# Substitutions in a minibinder against an Enterobacter protein tyrosine phosphatase

Target phosphatase (possibly a single domain): MVRSVLVICSGNLCRSPIAERLLRRDCIGLAVDSAGTLEVPAHLADPLAASLCSGSGLTLAGHSPRKLTVEMARQYDLLLAMEPHHISEIVALAPWARGKTLLFGHWSRRRAIPDPWRRGPAFFEHVFGLLEQDAREWALRLNSHE

Starting minibinder, 74 residues: SEEERREFRAELRVLRANGYSDPTAFKAIIWSEPAYEGEFEEAIEGMEEDVRRKFRRARRLAQEWRRRVRRARR

Predicted complex (target, then binder):
């Protein structure tokens, strides 16, 4: 049984905090956290991300952006990255992690989840929808413990 | 789709019945997909040898099972 998942994007401000909350909601007994490949000077998730989550009954309260470390990469059964370049960045940091690193969009023909940063609210809503769809597909397989 | 989810669950049960742990079995099913043909050995290169052997075996079993299921659907 996969017991732990780490979700990774660039800044840990937009995509991965949302995906983390969606997986926590949809998965039973799964430890889910998130991180970014970049160190950012922000202390909270992106305000648009928080607004979209609130509209769907989710909260990003308590989220603190953090940079992926080698130790973090080791601690999880599965790493889920938003884009192919994030996989490359994870492998550069932790080469042994490739075989447990997959795209968040794997079940949707391995689609990349595009960066909503500075793209406006409508595009962010589109990205939120992609995250919801893919989180559900992950949850339906991760909850297959029967 | 629901059918894809049911197939994944069935594959997972087969690997479990053959003694593969859930994290290995789960990943082996995904890495057995045709889209990953040619990428698998590189993906496990940094793992310990006993882990790689187990992963290879689990992946082969998933591939064999998938072939049998596909044939039976004809």
């Amino acid at each position: 049984m996969v017991r732990s998942v780490l979700v990774i994007c660039s800044g840990n401000l937009c995509r991965s905090p949302i995906a983390e909350r969606l997986l926590r909601r949809d998965c039973i007994g799964l430890a889910v956290d998130s991180a970014g490949t970049l160190e950012v000077p922000a202390h909270l998730a992106d305000p648009l991300a928080a607004s979209l989550c609130s509209g769907s009954g989710l909260t990003l309260a308590g989220h603190s952006p953090r940079k992926l470390t080698v130790e973090m990469a080791r601690q999880y059964d599965l790493l889920l990255a938003m884009e192919p370049h994030h996989i490359s960045e994870i492998v550069a940091l932790a080469p042994w992690a490739r075989g447990k690193t997959l795209l968040f969009g794997h079940w949707s023909r391995r689609r990349a989840i595009p960066d909503p940063w500075r793209r406006g609210p409508a595009f962010f809503e589109h990205v939120f929808g992609l995250l919801e769809q893919d989180a559900r597909e992950w949850a339906l397989r991760l909850n297959s413990h029967e | 789709s629901e059918e894809e989810r049911r197939e994944f669950r069935a594959e997972l049960r087969v690997l479990r019945a053959n003694g593969y742990s859930d994290p290995t079995a789960f990943k082996a099913i995904i890495w057995s997909e045709p889209a990953y043909e040619g990428e698998f050995e590189e993906a496990i290169e940094g793992m310990e040898e006993d882990v790689r052997r187990k992963f290879r075996r689990a992946r082969r079993l998933a591939q064999e099972w998938r072939r049998r299921v596909r044939r039976a659907r004809r």

The site combined a hydrophobic patch on the target (Leu102, Trp107, Trp138, Leu142) with residues near both termini and the Arg98–Lys100 stretch. The binder met it mainly with helices 1 and 2, the following loop and helix 3. All structures and binding effects described here were computed, not measured.

## 1. p.Arg16Lys

The p.Arg16Lys variant was predicted to bind about as well as the parent sequence, here the starting design. In binder helix 1, Arg16 had hydrogen-bonded to the backbone of target Ser144 and leaned on His145. Lysine kept the charge but made no lasting contact, so those interactions seemed dispensable in this setting.

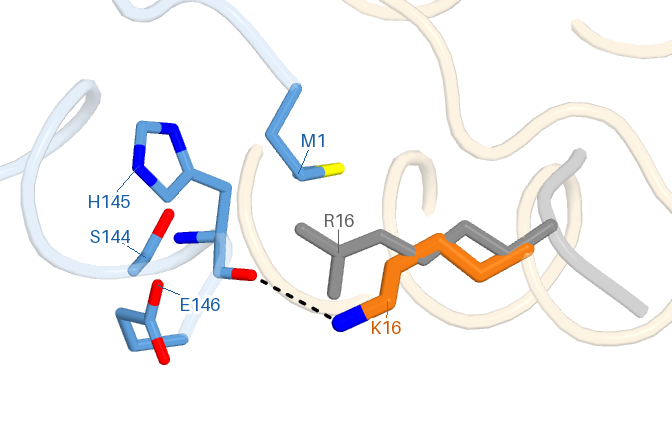
p.Arg16Lys near target Met1, Ser144 and His145, with the old side chain gray, the new one orange and target residues blue. Only one of the repeated predictions is pictured each time, with dashes for its possible hydrogen bonds; the text follows the consensus of the predictions, so the two can differ.

## 2. p.Pro23Phe

With p.Pro23Phe, modelled binding was far weaker. Pro23, in helix 2, had rested against target Met1 and Asp77; phenylalanine met Val2 and Asp77 instead. Binder Phe26 lost target Arg141, and Ile30 lost His106 and Trp138, suggesting that the bulky ring unseated the helix.

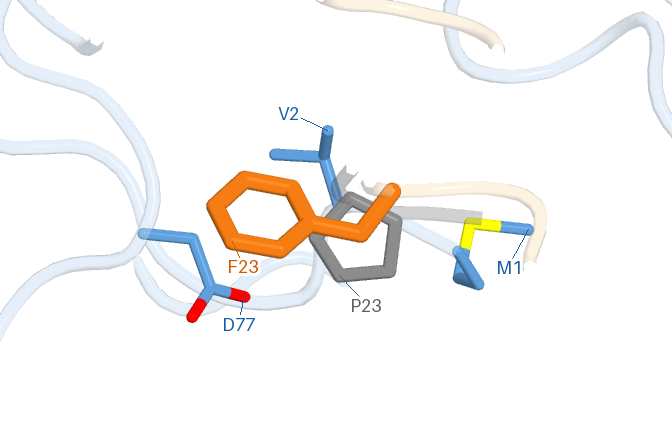
p.Pro23Phe beside target Met1, Val2 and Asp77.

## 3. p.Tyr36Arg

For p.Tyr36Arg, the prediction was a large loss of affinity. Tyr36, in the loop after helix 2, had lain against target His106 and hydrogen-bonded to it. The variant could not be placed reliably, so lost aromatic contact or repulsion from nearby target arginines were only possible causes.

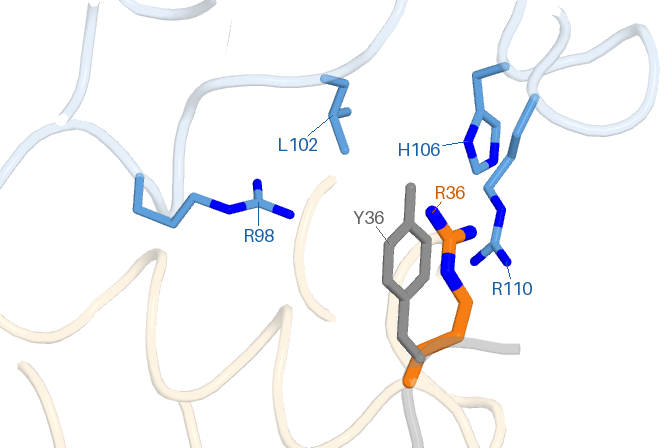
p.Tyr36Arg overlaid on the parent pose, with target Arg98, His106 and Arg110.

## 4. p.Asp22Gly

Carrying p.Asp22Gly, the binder was expected to attach about as firmly. Asp22, just before helix 2, had touched target Met1 and hydrogen-bonded to its backbone; glycine only grazed Met1 and Val2. Binder Phe26 and Lys27 gained contact with target Leu78, perhaps compensating, while Trp31 lost Leu102.

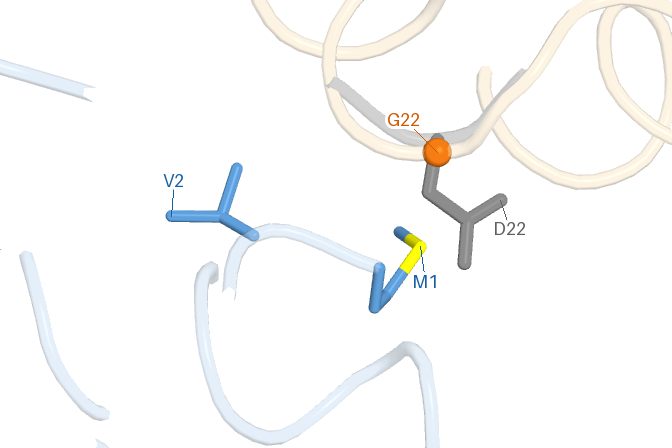
p.Asp22Gly beside target Met1 and Val2.

## 5. p.Arg5Leu

With p.Arg5Leu, predicted binding improved, and this design became the parent sequence. In helix 1, Arg5 had formed a salt bridge with target Glu137 and touched Leu140. Leucine gave up the bridge and lay against Leu140 and Arg141, whose nonpolar carbons plausibly suited it. Binder Arg9 gained a hydrogen bond to the target's Leu140 backbone, Tyr36 switched its bond from His106 to Arg110, and Trp31 lost Leu102.

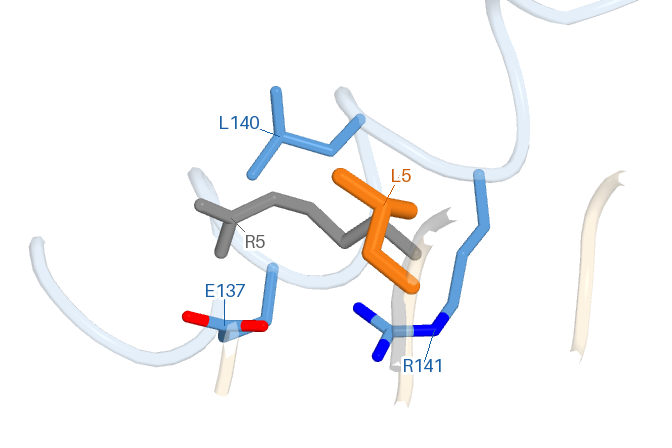
p.Arg5Leu with target Glu137, Leu140 and Arg141.

## 6. p.Arg16Gln

The p.Arg16Gln substitution made the binder bind far worse in the model. In the new parent sequence, Arg16 touched target Met1 and His145 and bonded to the Ser144 backbone. The variant gave no dependable pose. Since lysine had been tolerated, positive charge or reach near the target's C-terminus may have mattered.

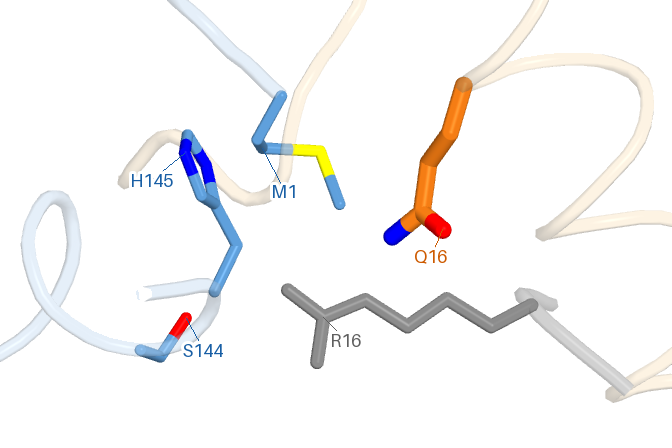
p.Arg16Gln overlaid on the parent pose, with target Met1, Ser144 and His145.

## 7. p.Pro23Glu

The p.Pro23Glu variant was predicted to bind less avidly. Proline had nestled against target Met1, Val2 and Asp77; glutamate kept only Asp77, probably at the cost of charge repulsion. As with phenylalanine, binder Ile30 lost target His106 and Trp138, and Arg16 also lost its bond to Ser144.

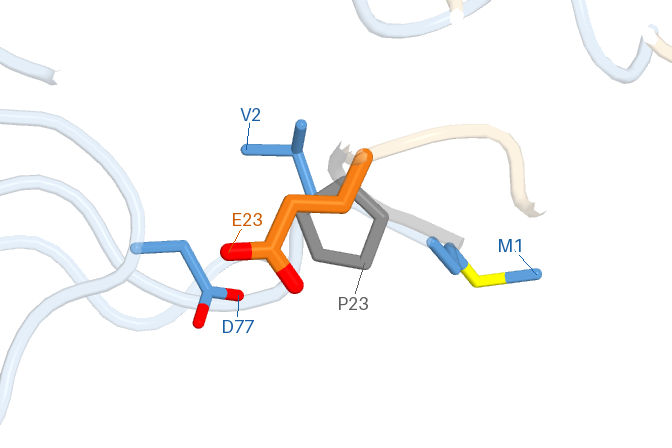
p.Pro23Glu beside target Met1, Val2 and Asp77.

## 8. p.Arg16Lys

Evaluated alongside Leu5, p.Arg16Lys gave stronger modelled binding and was carried forward. Lysine kept contact with target Met1 and hydrogen-bonded to the backbone of His145 instead of Ser144. Binder Tyr36 returned its bond from target Arg110 to His106. The same substitution had been neutral in design 1, so its value apparently depended on the background, perhaps through how helix 1 was seated.

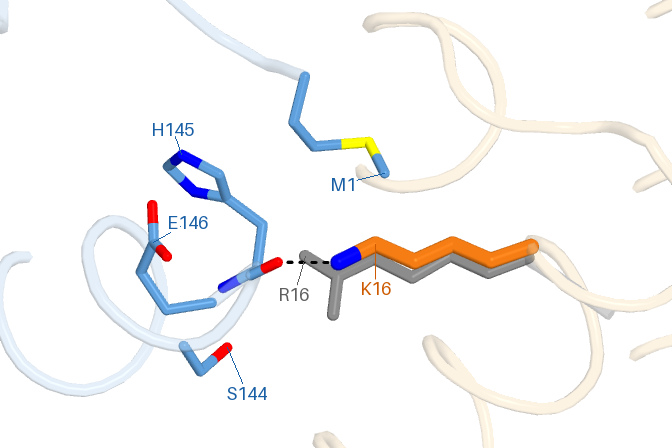
p.Arg16Lys with target Met1, Ser144, His145 and Glu146.

## 9. p.Lys27Leu

For p.Lys27Leu, little change in affinity was predicted, and the parent sequence stayed. In helix 2, Lys27 had bonded to the backbone of target Asp77 and lain along Lys100. Leucine kept only the Lys100 contact, and binder Lys16 lost its bond to target His145. Nonpolar contact seemed sufficient here.

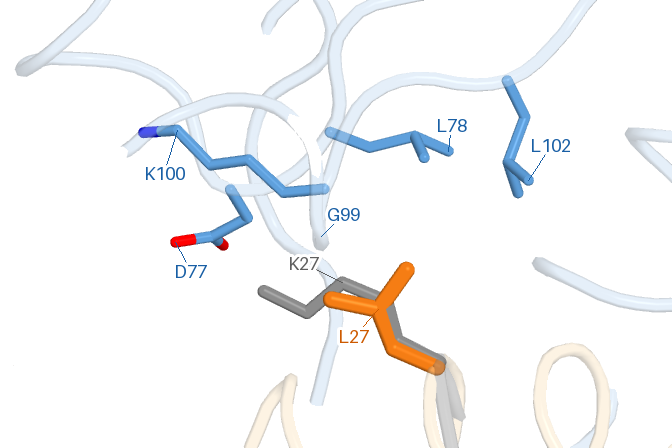
p.Lys27Leu with target Asp77, Leu78 and Lys100.

## 10. p.Pro23Val

Carrying p.Pro23Val, the binder was expected to attach less firmly. Valine kept target Val2 and Asp77 but lost Met1, as did binder Leu12 and Lys16, and Lys27 lost its bond to Asp77. New contacts from binder Asp22 to Met1 and Phe26 to Leu78 did not compensate. Every replacement tried for Pro23 lost Met1, suggesting that proline's compact, rigid ring fitted this corner particularly well.

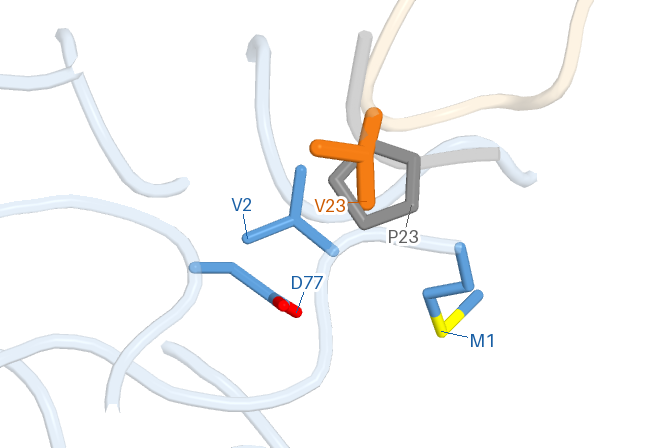
p.Pro23Val beside target Met1, Val2 and Asp77.

## 11. p.Trp31Asn

With p.Trp31Asn, predicted binding was severely impaired. Trp31, in helix 2, had covered target Arg98, Gly99 and Leu102 and hydrogen-bonded to the Gly99 backbone. No trustworthy pose emerged for the variant, but a small polar amide presumably could not replace the broad indole surface.

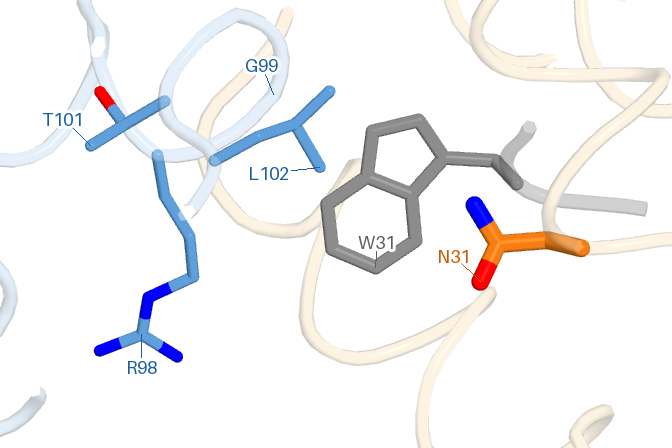
p.Trp31Asn with target Arg98, Gly99 and Leu102.

## 12. p.Phe55Ser

The p.Phe55Ser substitution made computed binding much worse. Phe55, in helix 4, had only brushed target Gly99, and serine made no persistent contact. Binder Leu12 and Lys16 lost target Met1, and Lys16 its bond to His145. These distant effects suggested that Phe55 supported the binder's own fold.

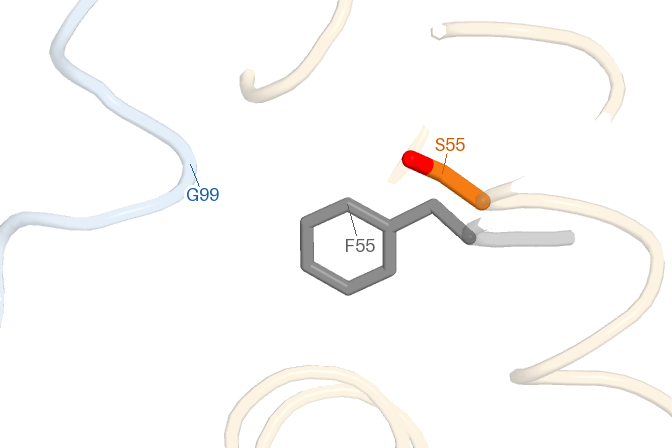
p.Phe55Ser near target Gly99.

## 13. p.Arg74Ala

The p.Arg74Ala variant was predicted to bind about as well as the parent sequence and was not retained. Neither side chain at the binder's C-terminus engaged the target consistently, which fitted the outcome.

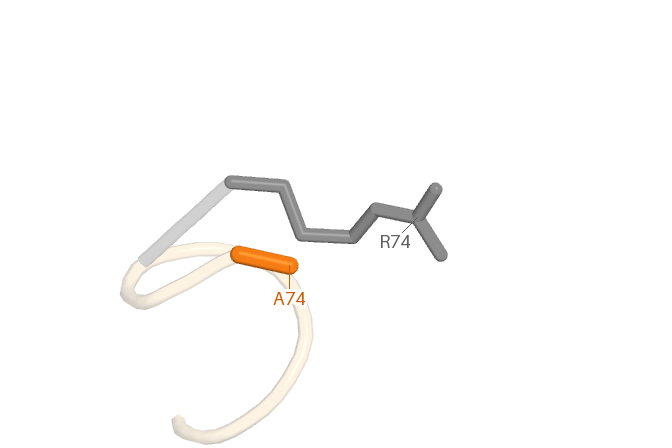
p.Arg74Ala, with no target residue close enough to draw.

## 14. p.Glu37Lys

With p.Glu37Lys, modelled binding was weaker. Neither residue at this loop position held a target contact, yet binder Leu12 and Lys16 lost target Met1, and Lys27 lost its bond to Asp77. The local contacts did not explain this; the charge reversal may have acted indirectly.

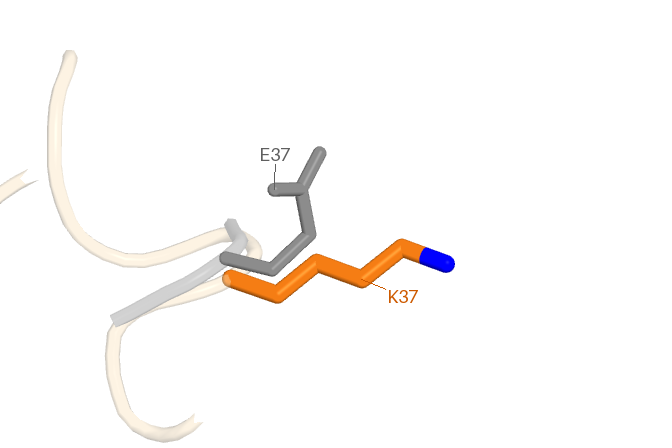
p.Glu37Lys, with no target residue within drawing range.

## 15. p.Arg9His

For p.Arg9His, the prediction was essentially unchanged affinity, and arginine stayed. Histidine preserved the hydrogen bond from helix 1 to the backbone of target Leu140, while touching Arg141 instead of Ser144. Binder Lys16 lost its bond to target His145. Either hydrogen-bond donor apparently served at position 9.

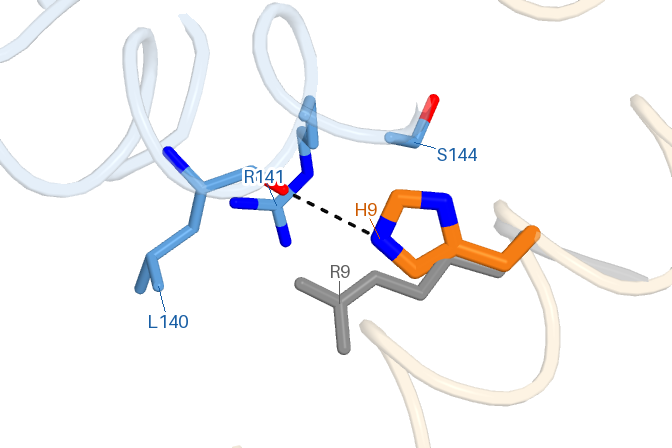
p.Arg9His with target Leu140, Arg141 and Ser144.

## 16. p.Tyr36Trp

Carrying p.Tyr36Trp, the binder was expected to attach less firmly. Tryptophan lay against target His106 and Arg110 but lacked tyrosine's hydrogen bond, and binder Glu39 lost its salt bridge to target Arg98. Taken with the arginine result, this suggested that both tyrosine's size and its hydroxyl suited the spot.

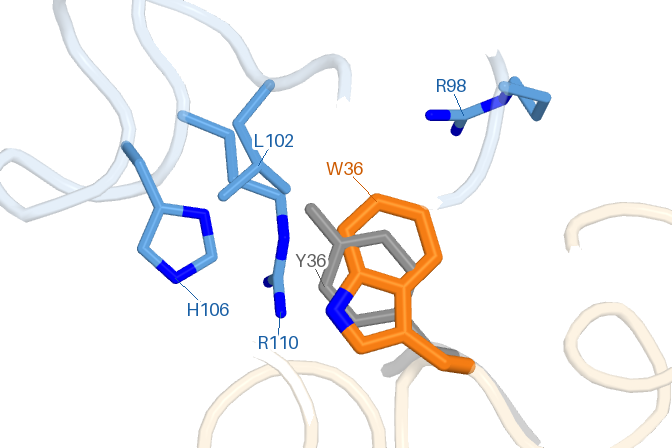
p.Tyr36Trp with target Arg98, His106 and Arg110.

## 17. p.Phe8Asp

With p.Phe8Asp, predicted binding was greatly impaired. In helix 1, Phe8 had pressed against target Trp107 and Arg141. Aspartate formed a salt bridge with Arg141 but abandoned Trp107. Binder Lys16 lost target Met1 and His145, and Pro23 lost Val2, although Asp22 regained Met1. An ion pair seemed a poor exchange for aromatic packing.

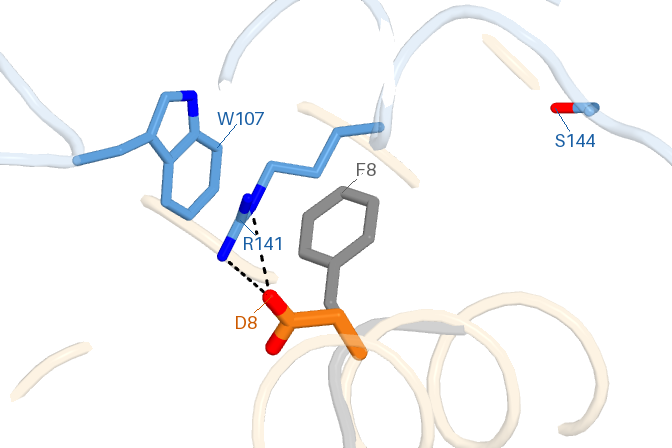
p.Phe8Asp with target Trp107, Arg141 and Ser144.

## What this target wants from a binder

The best design was design 8, p.Arg5Leu + p.Arg16Lys, with a confidently modelled interface and far better predicted binding than the start.

Final sequence: SEEELREFRAELRVLKANGYSDPTAFKAIIWSEPAYEGEFEEAIEGMEEDVRRKFRRARRLAQEWRRRVRRARR

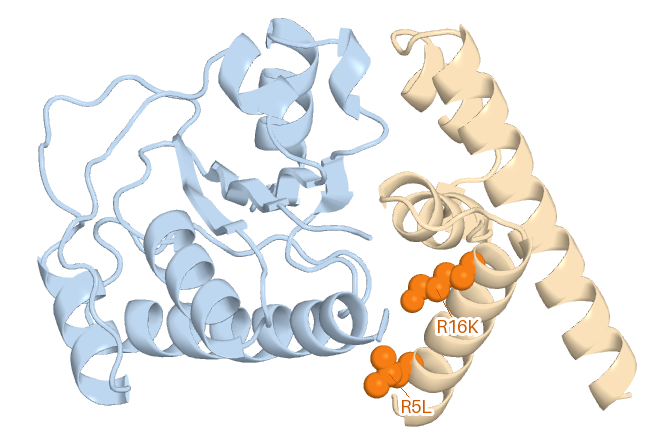
The final complex, with the target pale blue, the binder pale orange and the substituted Leu5 and Lys16 side chains as orange spheres.

The predictions favored aromatic side chains at the heart of the interface: binder Phe8 against target Trp107, Trp31 over Arg98, Gly99 and Leu102, and Tyr36 at His106. Binder Phe26 and Ile30 covered the hydrophobic patch around target Trp138, though neither was varied. Around the edge, the models preferred leucine at binder position 5 against target Leu140, proline at 23 against the N-terminus, and a long basic residue at 16, best lysine once Leu5 was present.

Binder positions 9, 22, 27 and 74 each tolerated the substitution tried. The predictions argued against small polar residues at 8, 31 or 55, glutamine at 16, lysine at 37, and every tested replacement of Pro23 or Tyr36. Hydrophobic fit generally appeared to count for more than any single salt bridge.